# Side-chain mutations in a minibinder for a Gordonia DUF3168 protein

The site on this DUF3168 domain-containing protein from Gordonia poses a mixed chemical problem. Its strands present aliphatic side chains and glycines, with arginines and a polar loop alongside, so a binder must cover nonpolar surface while accommodating charges and backbone groups. All structures and effects described here are computed, and none is measured.

Target sequence: MTDTVVFPKVEAELVRVLGERLPGLPVAAQVRPQVIPESGCVLVLAVGGTGRTLALSQRLVQVFVWAGTASAAAALIEQVVAAVVDAGRDPAEKRVRGVGVAGEPSFNPDPDSSMPRYSATLILVVRGKPTG

Starting 93-residue minibinder: SSEELKEELKEVAEEVLKEIEEGLEKVKKGEEPDLDFTEKELEEMKKMVEKAIKNFDLENMKKLLMVFLAMQGQSPKAEEGFELLKKLIKENQ

Structure prediction before any mutation:
């Protein structure tokens, strides 16, 4: 217990990253949006971790993207994945320390909507914050 | 082949370990390291890579994955290691 850290919520970090890199795109965390705009929106959902040290945490995050056509949703999820991957390489980004694609974008129909949806799975390393 | 990928991965991991050790020595001397990590982060990363080199199993491959991913954008060798891990995983599907 000599070097306790607190890890930020990975969804909040991705909402921040996407807001910076894809401004105007609605991004929700954890809970499916009630209203899905045809212009597009994103849901980020932490689905577990694969390891943790005292300083670093490796997290799995699922990304869902809707848009008014399947072609639009496919294009949008590629932009979302590219934006997050680019953040992991950016020396100015201090909290997300690397991003890989664990599951490539694929068509993932939403049982509660006729609006097309794609999903992908990302793996990220996030930095812990010291408590003391 | 899978054996060739594992051998290549071990060689890459040894080179990444040297990079981490050099960063640690710079931080301990008060010099600016090439890697944007704290002394504590570098110490933990070093231990993870050392364990993986000694005992190359699934748990240690996960540790290598974490280290390689954390060094993304800072170490071309770590990026090479990440790609080798992806290739090895794909060949074992």
């Amino acid at each position: 217990m000599t070097d306790t850290v607190v890890f930020p919520k990975v969804e909040a970090e991705l909402v921040r990253v996407l807001g910076e890199r894809l401004p105007g795109l609605p991004v929700a965390a954890q809970v499916r949006p009630q209203v899905i705009p045809e212009s597009g929106c994103v849901l980020v959902l932490a689905v577990g971790g694969t390891g943790r040290t005292l300083a670093l945490s490796q997290r799995l995050v699922q990304v869902f993207v809707w848009a008014g056509t399947a072609s639009a949703a496919a294009a949008l999820i590629e932009q979302v994945v590219a934006a997050v991957v680019d953040a992991g390489r950016d020396p100015a980004e201090k909290r997300v320390r690397g991003v890989g694609v664990a599951g490539e974008p694929s068509f993932n129909p939403d049982p509660d909507s006729s609006m097309p949806r794609y999903s992908a799975t990302l793996i990220l390393v996030v930095r812990g914050k010291p408590t003391g | 082949s899978s054996e060739e990928l594992k051998e290549e991965l071990k060689e890459v991991a040894e080179e990444v370990l040297k990079e981490i050790e050099e960063g640690l020595e710079k931080v301990k001397k008060g010099e600016e390291p090439d890697l944007d990590f704290t002394e504590k982060e570098l110490e933990e990363m070093k231990k993870m890579v050392e364990k993986a080199i000694k005992n190359f199993d699934l748990e240690n491959m996960k540790k290598l994955l974490m280290v390689f991913l954390a060094m993304q954008g800072q170490s071309p060798k770590a990026e090479e290691g990440f790609e080798l891990l992806k290739k090895l995983i794909k060949e074992n599907q």

The binder's second helix lies along the target loop from Thr53 to Ala55, its third crosses the strands, and its fourth reaches target Arg89 and Gly100. Each design mutates the best design so far, initially the starting sequence, and is compared with it.

Design 1. Phe37 to Gln with Gln72 to Leu ranks worse. Both binder positions are in loops, and residue 37 only grazes the target in either form. Gln72 packs against target Arg89 and Gly98 and hydrogen-bonds to the Val99 backbone. Leucine cannot make that side-chain bond and sits loosely, which may contribute to the loss.

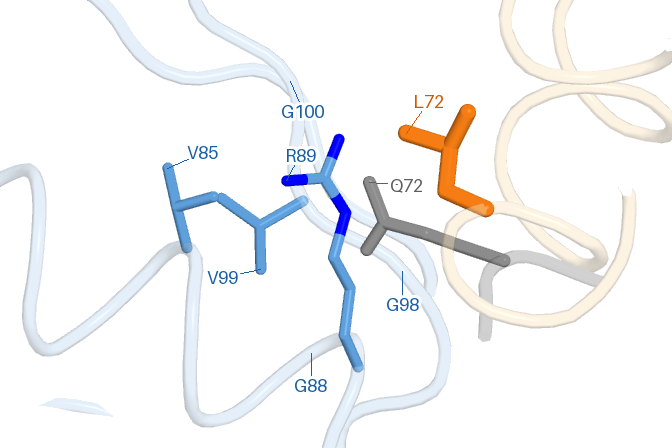
Gln72 to Leu near target Arg89, Gly98 and Val99, with the old side chain gray, the new one orange and target residues blue. Only one of the repeated predictions is pictured each time, with dashes for its possible hydrogen bonds; a bond that most other predictions lack is treated as absent in the text.

Design 2. Lys40 to Glu with Lys62 to Gln leaves computed binding about the same, and neither is kept. In the second helix, Glu40 gives up the lysine's salt bridge to target Asp3, suggesting that this pairing contributes little. Residue 62, in the third helix, stays marginal to target Thr50 and Gln58.

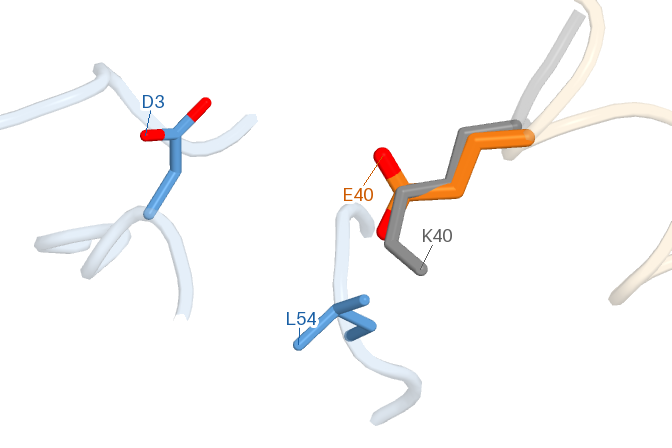
Lys40 to Glu beside target Asp3 and Leu54.

Design 3. Ala70 to Val with Glu79 to Thr gives a predicted loss. Val70, in the third helix, gains packing on target Arg97 and Val125. In the fourth helix, the short, neutral Thr79 loses the salt bridge to target Arg89, which may outweigh that gain.

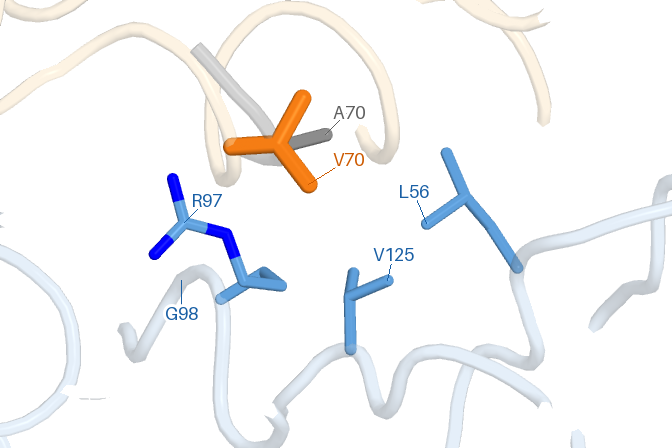
Ala70 to Val among target Leu56, Arg97 and Val125.

Design 4. For Leu65 to Met with Gln72 to Gly, the predicted effect is negative. Residue 65, in the third helix, only brushes target Gln58 and Ile123 before and after. Gly72 loses the glutamine's packing and its hydrogen bond to target Val99, making it the likelier cause.

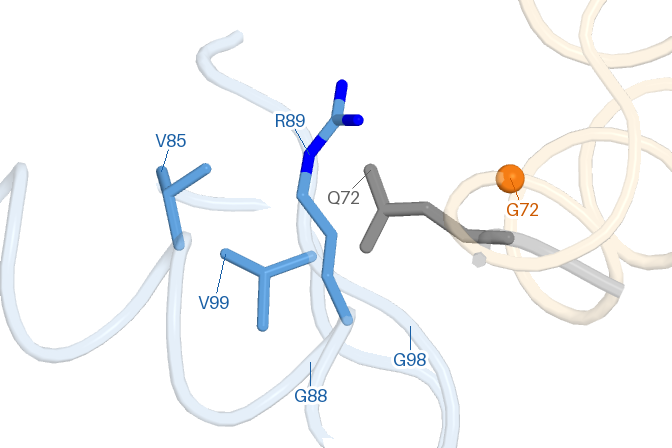
Gln72 to Gly near target Arg89, Gly98 and Val99.

Design 5. With Lys40 to Trp and Glu41 to Gln, computed binding goes down. Trp40 spreads over target Val5, Leu54, Ala55, Gly128 and Pro130 but gives up the Asp3 salt bridge. Neutral Gln41 loses the bridge to target Arg127, and binder Asp36 loses its bridge to target Arg97. The added nonpolar contact apparently does not repay these losses.

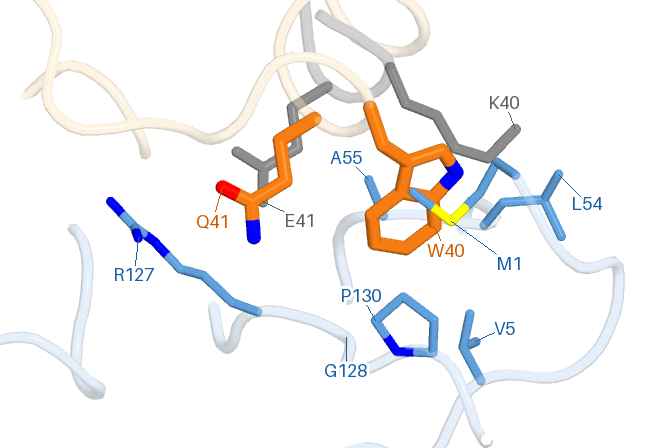
Lys40 to Trp and Glu41 to Gln near target Leu54, Ala55, Arg127 and Pro130.

Design 6. Met45 to Phe with Met48 to Leu, both in the second helix, produces no clear predicted change and is not retained. Phe45 covers target Leu56 as methionine does, while Leu48 loosens contact with target Thr53. Gains and losses elsewhere may offset each other.

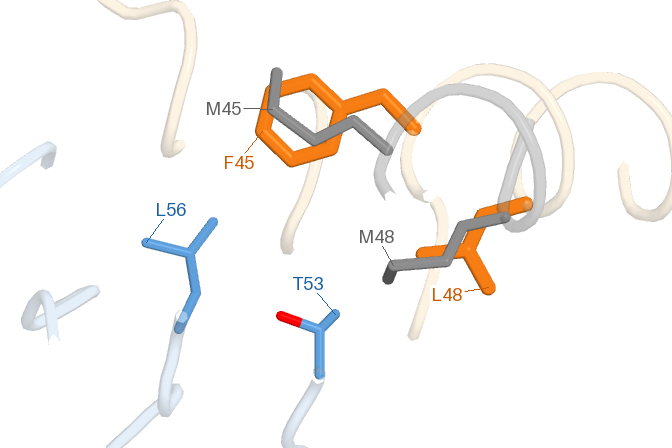
Met45 to Phe and Met48 to Leu beside target Thr53 and Leu56.

Design 7. Leu69 to Tyr with Glu79 to Met ranks far worse. No reliable complex is predicted, so only the old contacts can guide interpretation. Leu69, in the third helix, rests on target Gly98, Val99, Ile123, Leu124 and Val125, where tyrosine may be too large. Met79 also removes the charge that pairs with target Arg89.

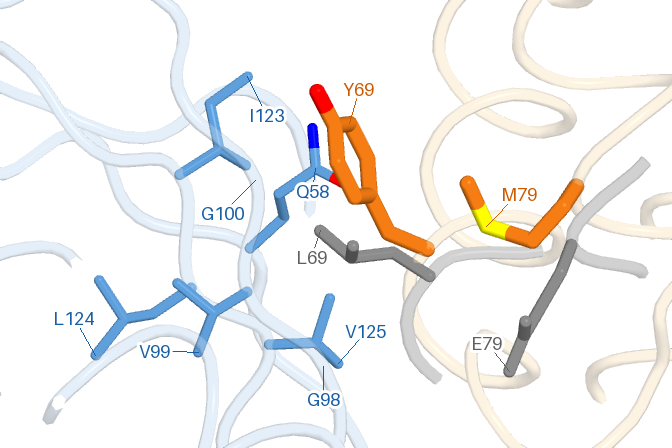
Leu69 to Tyr and Glu79 to Met, with target Gly98, Val99, Ile123 and Val125.

Design 8. Lys40 to Tyr, Glu41 to Leu and Leu69 to Ile together bring a large predicted loss. The binder's placement is again uncertain. The mutations remove the charges facing target Asp3 and Arg127 and reshape the side chain over the strands, and their effects cannot be separated.

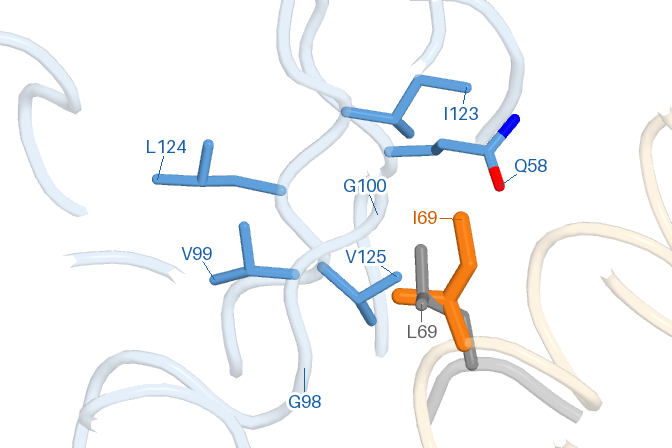
Leu69 to Ile over target Val99, Ile123 and Val125.

Design 9. Glu41 to Trp with Gln72 to Asp is computed to be highly unfavorable. No dependable binding geometry emerges. Tryptophan cannot form a salt bridge with target Arg127, and aspartate cannot donate a side-chain hydrogen bond to the target Val99 backbone. Either could matter.

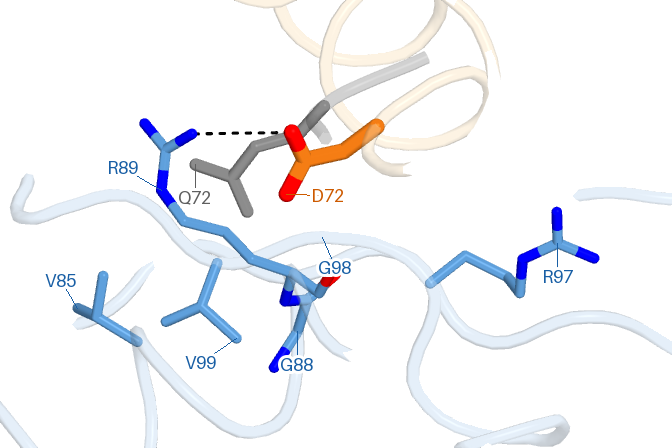
Gln72 to Asp near target Arg89, Arg97 and Val99.

Design 10. Computed binding falls sharply with Gln72 to Tyr and Gly73 to Trp. The prediction does not settle on a convincing complex. Gly73 originally just skims target Arg89, and adjacent aromatic rings may crowd this edge or distort the binder loop.

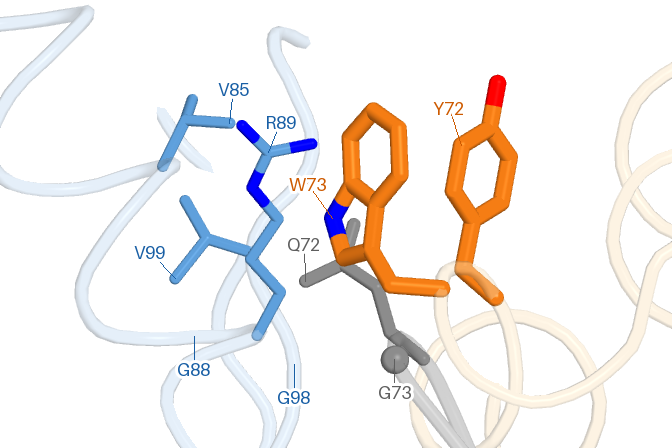
Gln72 to Tyr and Gly73 to Trp near target Gly88, Arg89 and Val99.

Design 11. Leu65 to Met with Leu69 to Val yields a predicted gain and becomes the best design so far. Met65 now packs on target Ile123, and the smaller Val69 keeps contact with target Val99, Ile123 and Val125. Binder Phe82 and Lys86 gain contacts with target Val101, although Gln72 stops packing on target Arg89. Met65 does not pack in design 4, so valine may let the helix settle closer, but neither mutation is tested alone.

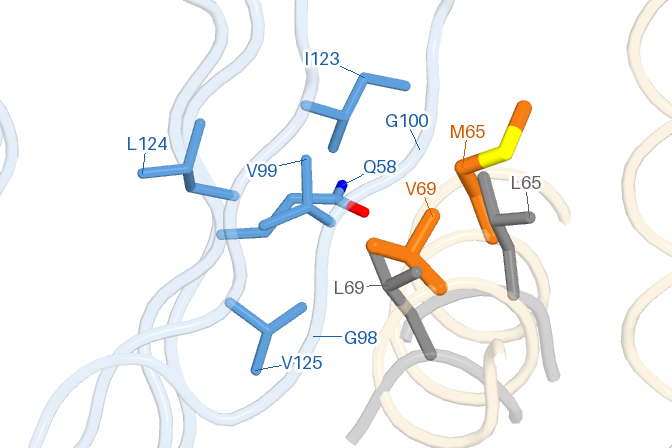
Leu69 to Val and Leu65 to Met over target Gln58, Val99, Ile123 and Val125.

Design 12. The combination of Phe37 to Trp, Glu44 to Gln and Glu79 to Asp ranks worse. Trp37 gains packing on target Leu56 and Arg97, and Gln44, in the second helix, preserves the hydrogen bond to target Thr53. Asp79 keeps the negative charge but loses the salt bridge to target Arg89, suggesting that glutamate's reach matters.

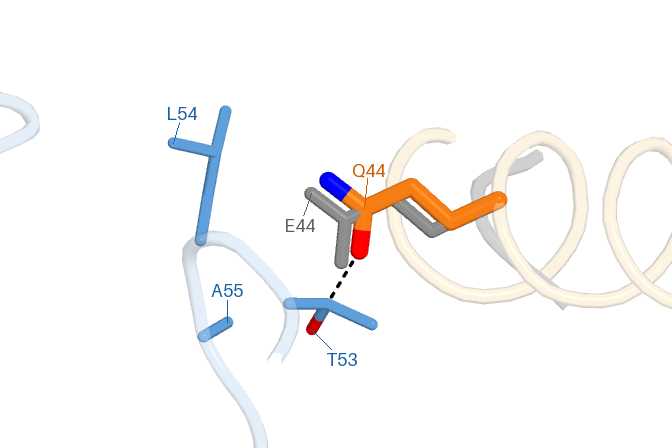
Glu44 to Gln beside target Thr53, Leu54 and Ala55.

Design 13. With Phe37 to Leu and Lys62 to Met, computed binding goes up, and both are carried forward. Leu37 packs on target Arg97, which phenylalanine hardly reaches. Residue 62 gains a hydrogen bond to target Gln58 through its own backbone, and binder Met65 now packs on that glutamine. Because lysine has the same backbone, the bond probably reflects better seating of the helix.

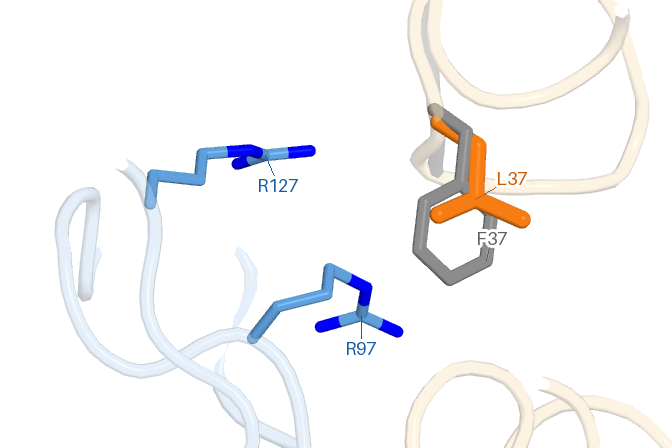
Phe37 to Leu near target Arg97 and Arg127.

Design 14. The predicted effect of Met45 to Leu, Met48 to Leu and Gln72 to Met is positive, and all are kept. Leu45 packs on target Leu56, where Met45 has become loose, and Leu48 maintains contact with target Thr53. Binder Glu44 regains a hydrogen bond to the target Ala55 backbone. Gln72 has already lost its hydrogen bond in the parent design, so replacing it may now cost little, though Met72 also makes only slight contact.

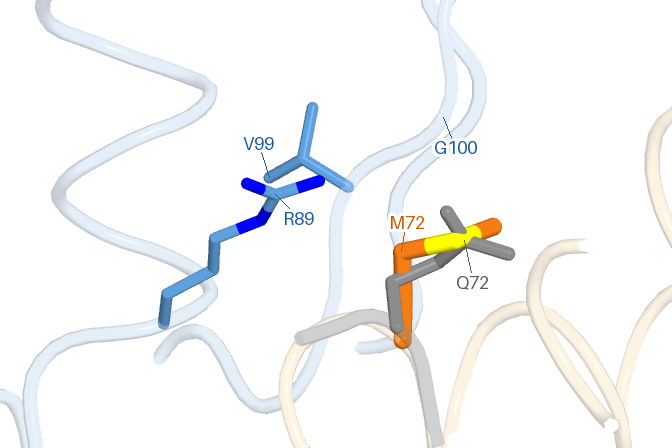
Gln72 to Met near target Arg89, Val99 and Gly100.

Design 15. Gly23 to Ala with Lys40 to Glu ranks about the same and is not adopted. Residue 23, in the first helix, has no steady target contact in either form. Glu40 still packs on target Ala55 but loses the Asp3 salt bridge, which again appears dispensable.

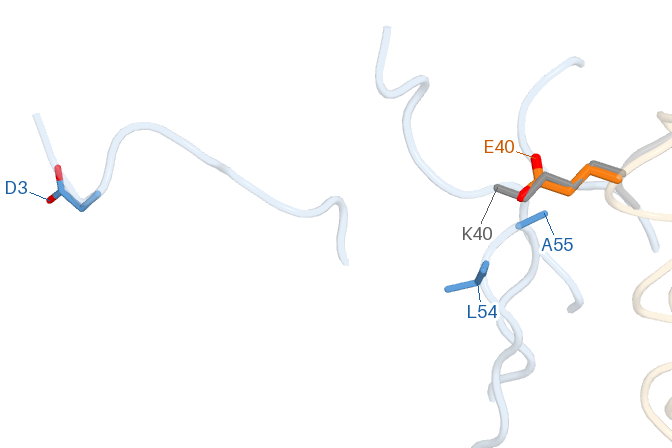
Lys40 to Glu beside target Asp3, Leu54 and Ala55.

Design 16. Ala70 to Gly with Phe82 to Lys causes a large predicted loss. The complex can no longer be modelled with confidence. Glycine removes the methyl group resting on target Val125 and may weaken the helix. Lysine puts a charge where Phe82, in the fourth helix, covers target Gly100 and Val101.

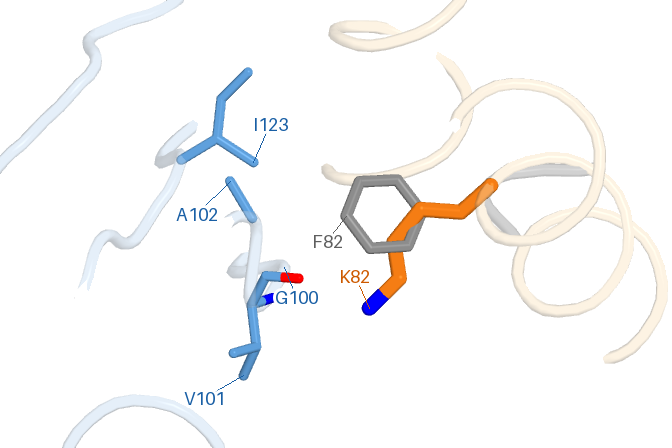
Phe82 to Lys, laid onto the earlier design's pose, near target Gly100, Val101 and Ile123.

Design 14 is the best overall, ranking far better than the start with a confidently predicted interface. It carries Leu37, Leu45, Leu48, Met62, Met65, Val69 and Met72.

Final sequence: SSEELKEELKEVAEEVLKEIEEGLEKVKKGEEPDLDLTEKELEELKKLVEKAIKNFDLENMMKLMMVFVAMMGQSPKAEEGFELLKKLIKENQ

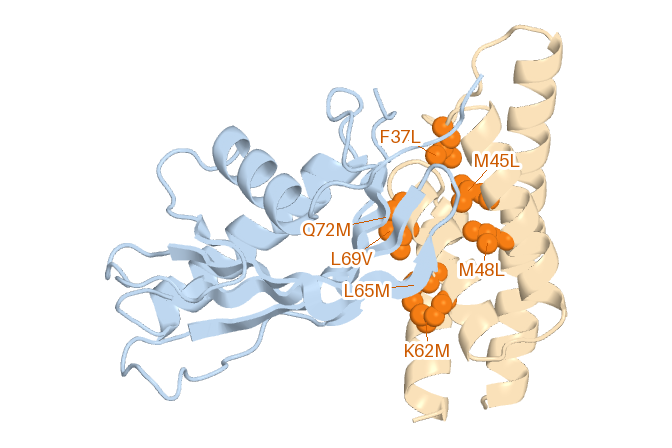
The final complex, with the target pale blue, the binder pale orange and side chains that differ from the start as orange spheres.

Against this target, the predictions favor compact or flexible nonpolar side chains over the strands. Binder Val69 and Ala70 cover the patch around target Val99, Ile123 and Val125, Met62, Met65 and Met66 gather around target Gln58, and Phe82 covers target Gly100 and Val101. Leucines at binder positions 37, 45 and 48 pack on target Arg97, Leu56 and Thr53, respectively.

Around this core, the predictions favor acidic binder residues: Asp36 for target Arg97, Glu41 for target Arg127 and Glu79 for target Arg89, with Glu44 hydrogen-bonding to the target loop at Thr53. Lys40 appears replaceable by glutamate. They argue against removing Glu41 or Glu79, shortening Glu79, placing aromatics at 69, 72 or 73, and combining Gly70 with Lys82. Because every design changes several residues, each of these preferences remains an inference.